# Designing a minibinder for hydrogenase 3 maturation protease

The target is hydrogenase 3 maturation protease from Methanocella.

Target sequence: MDRFSGLEAKLKARVGDLSPEKVVFVGVGNRSRGDDAVGPAVIDMLADRVPQAIDAGPAPENVTGLIKRLKPSAVVFIDALLFRDLPPGTPAIVETGDIRHLGESTHTLSLDVVMEYLKAETGADVFMIGVQPERIADGEGMTPGLETATEKIASAIASALKKG

Starting binder: MTEEQKEITEHLISFIRFLLRNLDNDNKKFSEERMFEIFKELLRHIGEVFPDAAEKIEGGEYNSLEEVKEALKEILEKLEEKLQ

Predicted structure:
Amino acid sequence: MDRFSGLEAKLKARVGDLSPEKVVFVGVGNRSRGDDAVGPAVIDMLADRVPQAIDAGPAPENVTGLIKRLKPSAVVFIDALLFRDLPPGTPAIVETGDIRHLGESTHTLSLDVVMEYLKAETGADVFMIGVQPERIADGEGMTPGLETATEKIASAIASALKKG
Amino acid sequence: MTEEQKEITEHLISFIRFLLRNLDNDNKKFSEERMFEIFKELLRHIGEVFPDAAEKIEGGEYNSLEEVKEALKEILEKLEEKLQ
Repeated sequence: MDRFSGLEAKLKARVGDLSPEKVVFVGVGNRSRGDDAVGPAVIDMLADRVPQAIDAGPAPENVTGLIKRLKPSAVVFIDALLFRDLPPGTPAIVETGDIRHLGESTHTLSLDVVMEYLKAETGADVFMIGVQPERIADGEGMTPGLETATEKIASAIASALKKG
Repeated sequence: MTEEQKEITEHLISFIRFLLRNLDNDNKKFSEERMFEIFKELLRHIGEVFPDAAEKIEGGEYNSLEEVKEALKEILEKLEEKLQ
């Protein structure tokens, strides 16, 4: 299964030469809505493995000030994204211009707008790791497939930031 | 005002200025339709964070980007007053 090795290689090529303290990972999602927890869950697994990991929950607009104060070279969001034809758990790198149908939440600003704002304010490379969910449902835990994907994505991220 | 509220206010001011810059020049990042969507999302968010600050503006109808621009300037003024 090469989909996570492919993610690691793409991340290493894109951010691997940056100072790890200047690469900020931001998990977005609602921990109470099944696989919508994947962003925050990846952050939980990164807490002792990368220098800058932020759990934004469902409201990434509330952490933009913190992100800006870090003066990042890159900001990498992690969020569930419904891709048309990908198996559950599949990660993909998504550019800000490709997220325009992401905003199913009626309670927060759309992530594409937050990402464009951060690009303008920081000059950083801002992109997303979108993860295909299996089930988003209130009051449920993550599916086993997404729990496995969470572990593998966190490992890919940590490996991509290692030097050597 | 609490330190948390002050930080939220400062970030909203910065975000509104970003939107106004987007509306004021030809190098726009968002379509007109997307700008109306962003404005509605912003009003809802401000109403959740500062319920009393946004009520009159939330109740308005906005049929042109010029009306959105004027509303954003009014919100910005109110938020800047909160920091004084």

All structures and effects described here are computed predictions, with nothing measured in a lab.

## The middle of helix 1

Problem: Binder Ser14 hydrogen-bonds to target Lys68, Tyr117 and Glu121 and rests against that tyrosine. With the starting binder as the reference, what does Ser14Met do?

Solution: It is predicted to impair binding and is dropped. Methionine makes none of those hydrogen bonds and only grazes Tyr117 and Glu121. Its longer side chain probably fits this site poorly.

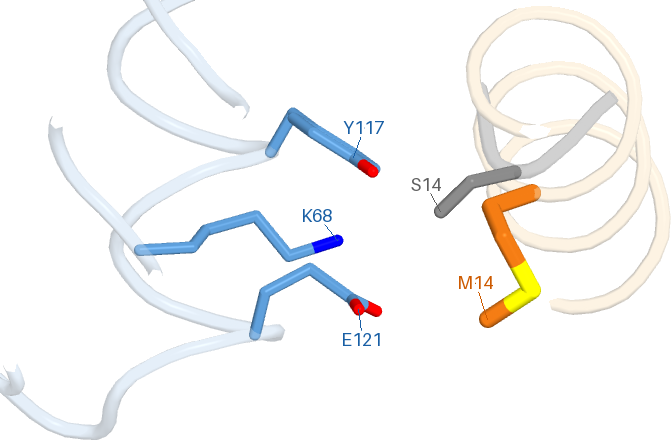
Ser14Met, with the old side chain gray, the new one orange, and target Lys68, Tyr117 and Glu121 blue. In every panel, a dashed line is a polar contact in that particular model; the text counts only contacts that most of the models share.

Problem: One turn along, binder Phe18 lies against target Glu116, Tyr117 and Ala120. How does Phe18Trp fare?

Solution: Binding is predicted to improve, and this mutant becomes the reference. Tryptophan keeps those partners and adds target Val113, so its larger ring likely covers more of the target helix. Binder His11 also shifts from target Gly65 to Thr64 and Tyr117.

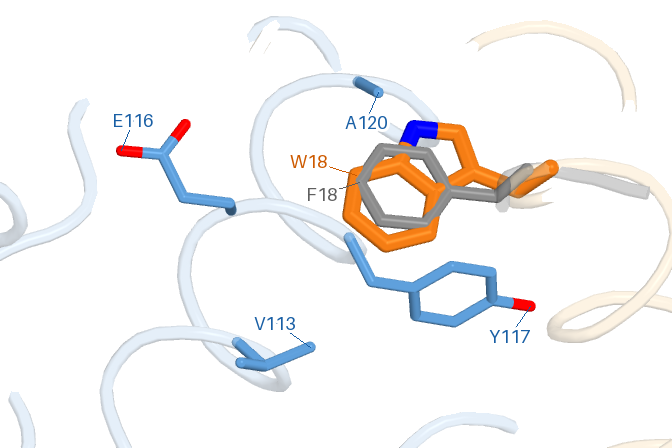
Phe18Trp beside target Val113, Glu116, Tyr117 and Ala120.

## The start of helix 2

Problem: Binder Arg34 forms a salt bridge with target Asp112, hydrogen-bonds to Ser110 and sits against the like-charged Arg100. What follows from Arg34Met?

Solution: The substitution is predicted to impair binding severely, so the reference stands. Methionine still touches Arg100 but loses both polar links, and binder His11 leaves target Tyr117. Pairing with Asp112 seems to outweigh any repulsion from Arg100.

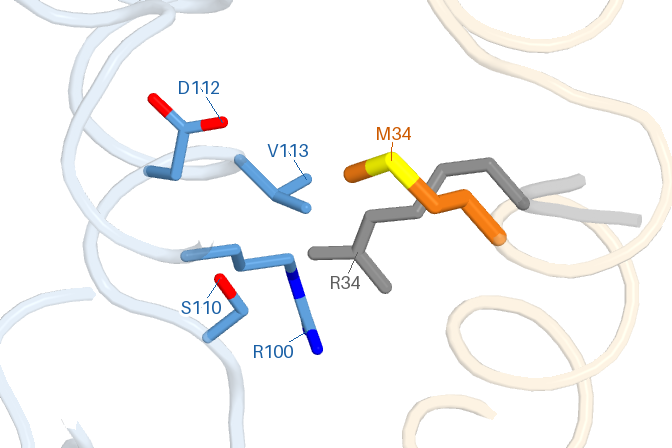
Arg34Met near target Arg100, Ser110, Asp112 and Val113.

## Around target Glu61 and the neighboring loop

Problem: Binder His11, in helix 1, contacts target Glu61, Thr64 and Tyr117, with a hydrogen bond to Thr64. What is the effect of His11Asn?

Solution: This mutant is predicted to improve binding and takes over as the reference. Asparagine hydrogen-bonds to the backbone of target Asn62 and Gly65. A compact amide may reach those main-chain groups more easily than a ring can.

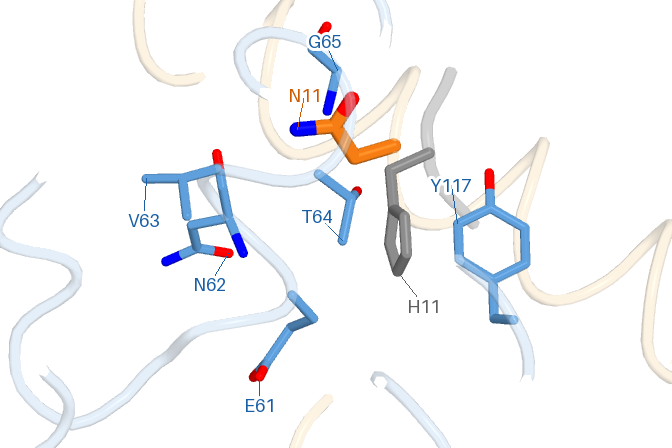
His11Asn with target Glu61 through Gly65 and Tyr117.

Problem: Binder Glu48, in helix 2, has no lasting contact with the target. Does Glu48Gln matter?

Solution: Predicted binding is essentially unchanged, and the reference stays. Glutamine merely brushes target Thr108, which suggests that the charge here counts for little in this setting.

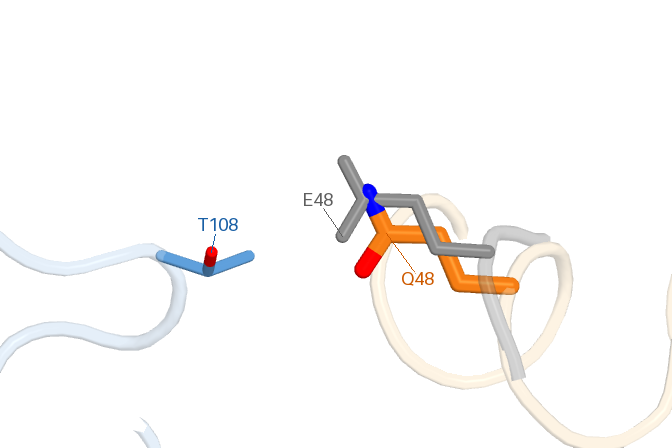
Glu48Gln near target Thr108.

Problem: Binder His45, in helix 2, touches and hydrogen-bonds to target Glu61, while binder Ile16, in helix 1, and Glu48 have no regular target partner. What do Ile16Thr, His45Lys and Glu48Gln do together?

Solution: They are predicted to improve binding, and all three enter the reference. Lys45 forms a salt bridge with Glu61 and a hydrogen bond to target Asn62. Gln48 rests on target His107 and hydrogen-bonds to its backbone, while Thr16 stays off the interface. Target Ser110 gains packing from binder Glu41 but loses its hydrogen bond to binder Arg34. The new charge pair is a plausible cause, though no single substitution can be credited.

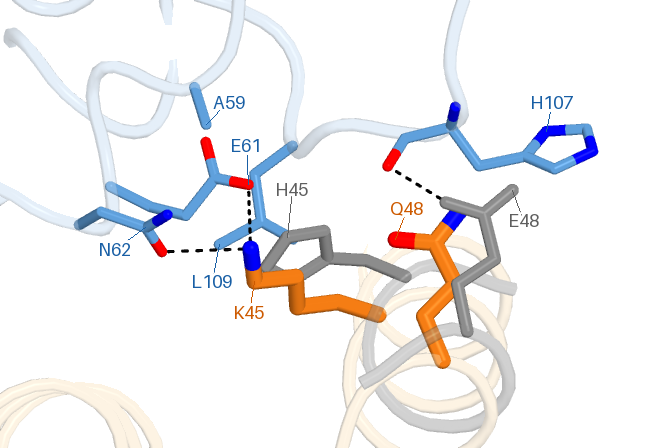
His45Lys and Glu48Gln with target Ala59, Glu61, Asn62, His107 and Leu109.

## Helix 1 and the loop after it

Problem: Binder Arg17, in helix 1, does not consistently touch the target. How does Arg17Gln compare?

Solution: Binding is predicted to stay about level, so the substitution is not kept. Glutamine finds no target partner either, which probably explains the indifference.

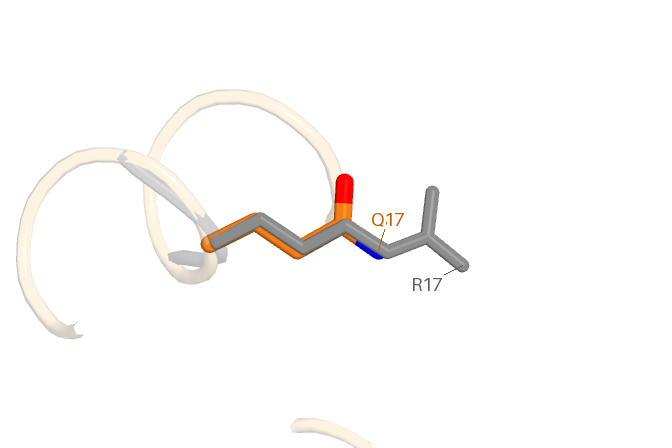
Arg17Gln, with no target residue close enough to draw.

Problem: In the present reference, binder Ser14 hydrogen-bonds to target Lys68 and Tyr117. What happens with Ser14Ala?

Solution: Little change in binding is predicted, and serine remains. Alanine gives up the hydrogen bonds and only skims both residues. Those bonds therefore look dispensable, pointing to bulk as methionine's likelier fault.

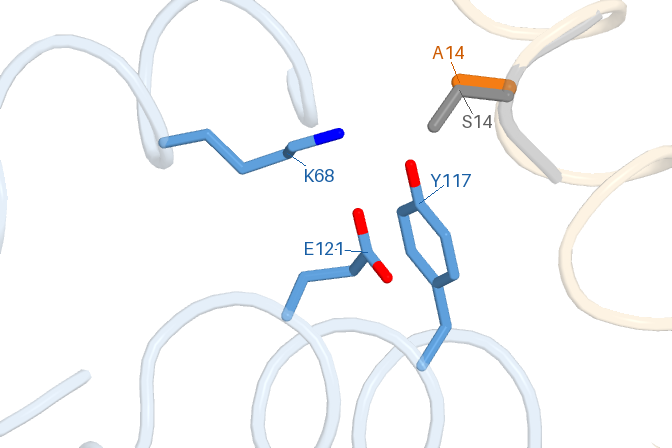
Ser14Ala beside target Lys68, Tyr117 and Glu121.

Problem: Binder Phe30, in the loop between helices 1 and 2, lightly touches target Val113 and Glu116. What does Phe30Met bring?

Solution: It is predicted to impair binding and is set aside. Methionine grazes only Glu116, which trades its salt bridge with binder Lys29 for one with binder Arg34. Binder Trp18 and Glu41 lose their packing against target Val113 and Ser110, respectively. The phenyl ring may help position these interface side chains.

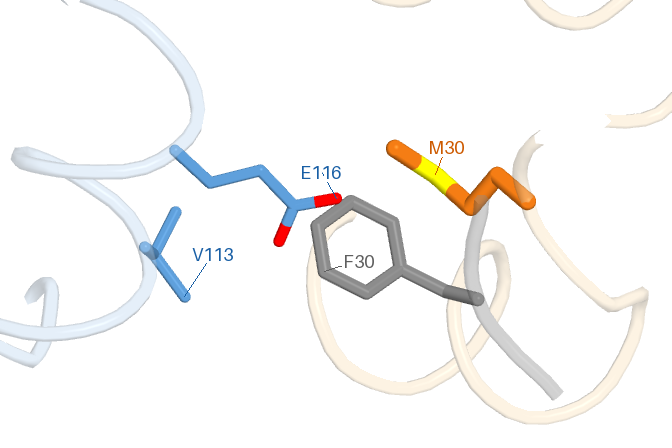
Phe30Met near target Val113 and Glu116.

## The helices behind the interface

Problem: Binder Phe39, Ala54 and Leu76, in helices 2, 3 and 4, make no sustained target contact. How does a mutant with Phe39Leu, Ala54Val and Leu76Ala behave?

Solution: The combination is predicted to impair binding greatly and is discarded. The new residues also stay off the target. Even so, binder Trp18 loses packing with target Val113, as does binder Glu41 with target Leu109, and binder Arg21 loses its salt bridge to target Glu121. Binder Phe15 and Arg34 gain contacts with target Val114 and Ser110, respectively. Altered internal packing may distort the binding face, but the three effects cannot be separated.

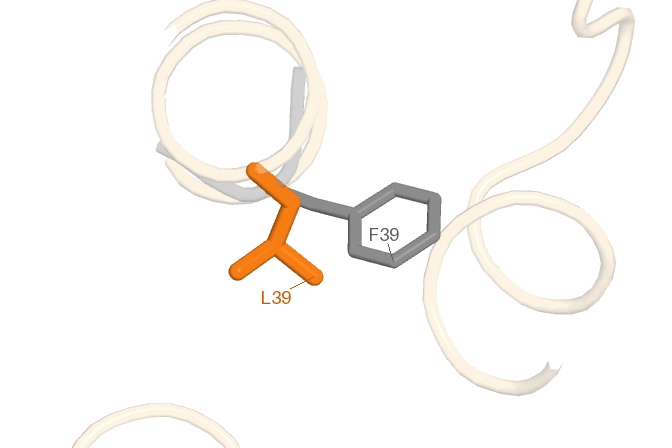
Phe39Leu, with no target residue within drawing range.

## The contact faces of helices 1 and 2

Problem: Binder Lys45 lies against target Glu61, pairs with its charge and hydrogen-bonds to Asn62. What does Lys45Ile do?

Solution: Predicted binding is impaired, so lysine stays. Isoleucine still rests on Glu61 but forms neither polar link. This acidic, polar patch apparently rewards more than simple contact.

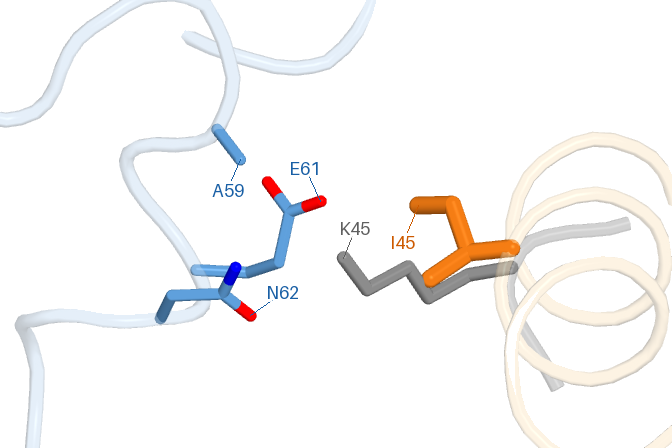
Lys45Ile with target Ala59, Glu61 and Asn62.

Problem: Binder Trp18 covers target Val113, Glu116, Tyr117 and Ala120. What comes of Trp18Lys?

Solution: Lysine is predicted to impair binding drastically, and the reference keeps tryptophan. No reliable bound arrangement emerges, so new contacts cannot be described. Presumably a thin, charged chain cannot replace a broad aromatic surface, even with target glutamates nearby.

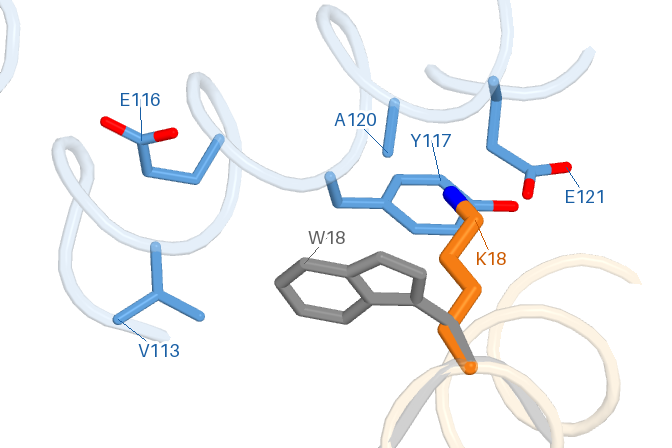
Trp18Lys laid onto the reference's pose, with target Val113, Glu116, Tyr117, Ala120 and Glu121.

## Charged positions around the interface

Problem: Binder Arg44, in helix 2, just reaches target His107. Binder Glu10, in helix 1, and Tyr62, in a loop, have no persistent target contact. What is the result of Glu10Gln, Arg44Ala and Tyr62Phe?

Solution: The prediction shows no appreciable change in binding, and none is carried forward. No new side chain engages the target, suggesting that the faint His107 contact contributes little.

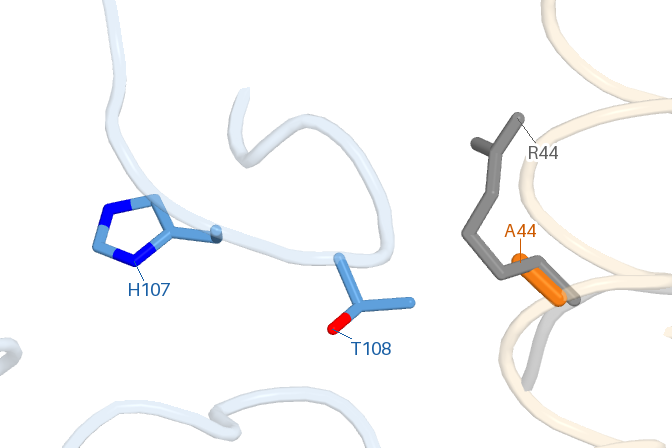
Arg44Ala near target His107 and Thr108.

Problem: Binder Asp26 sits in the loop after helix 1, without a stable target partner. How does Asp26Pro fare?

Solution: It is predicted to leave binding much as it is, and the reference holds. Proline also stays clear of the target, and the loop seems to tolerate its rigid backbone.

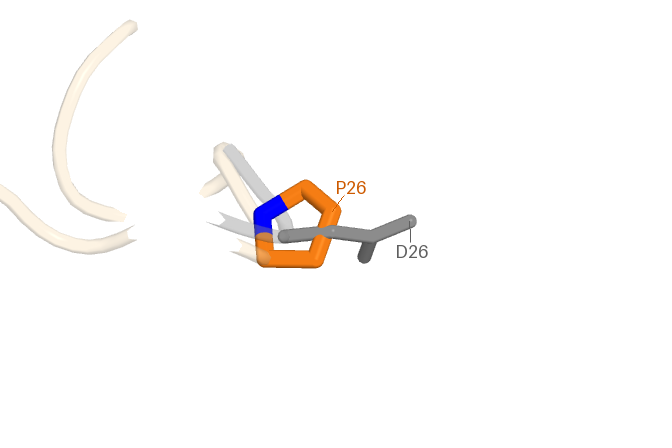
Asp26Pro, with no target residue near enough to show.

Problem: Binder Arg34 now meets the target through its salt bridge with Asp112. What does Arg34Leu do?

Solution: This substitution is predicted to impair binding and is not adopted. Leucine loses the bridge and only brushes target Arg100. As with methionine, a nonpolar chain appears unable to make up for the missing charge pair.

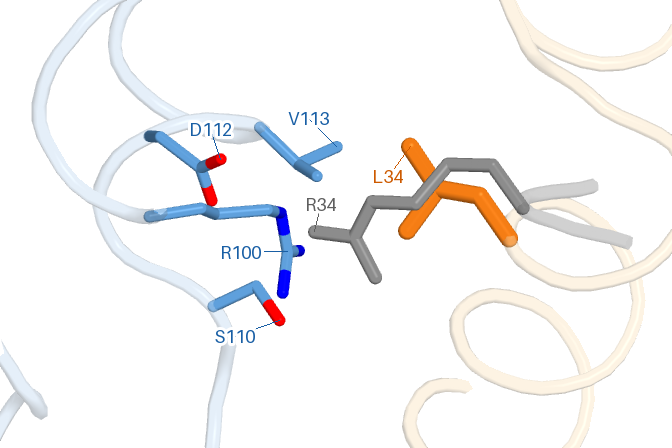
Arg34Leu near target Arg100, Ser110, Asp112 and Val113.

## The whole interface

The best design carries His11Asn, Ile16Thr, Phe18Trp, His45Lys and Glu48Gln. Together they are predicted to improve binding greatly over the start, with a confidently modelled interface.

Final binder: MTEEQKEITENLISFTRWLLRNLDNDNKKFSEERMFEIFKELLRKIGQVFPDAAEKIEGGEYNSLEEVKEALKEILEKLEEKLQ

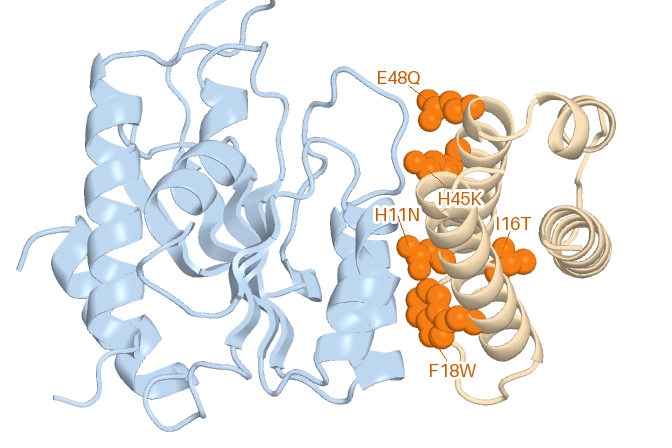
The final complex, with the target pale blue, the binder pale orange and side chains that differ from the start as orange spheres.

The predictions favor a large aromatic at binder position 18, lying across the target helix from Val113 to Ala120. Binder Phe15 and Ile38, neither of them varied, add to that nonpolar patch. Around it, the favored choices are positive side chains at 34 and 45, facing target Asp112 and Glu61, a small amide at 11 for the target backbone, and a small residue at 14. Binder Glu7, Arg21, Lys29, Glu41 and Gln48 supply further modelled polar links, whose individual worth is not established.

The predictions argue against a long side chain at binder position 14, lysine at 18, and nonpolar residues at 34 or 45. They also favor keeping Phe30 and avoiding the combined substitutions at 39, 54 and 76, even though these positions have little or no contact with the target.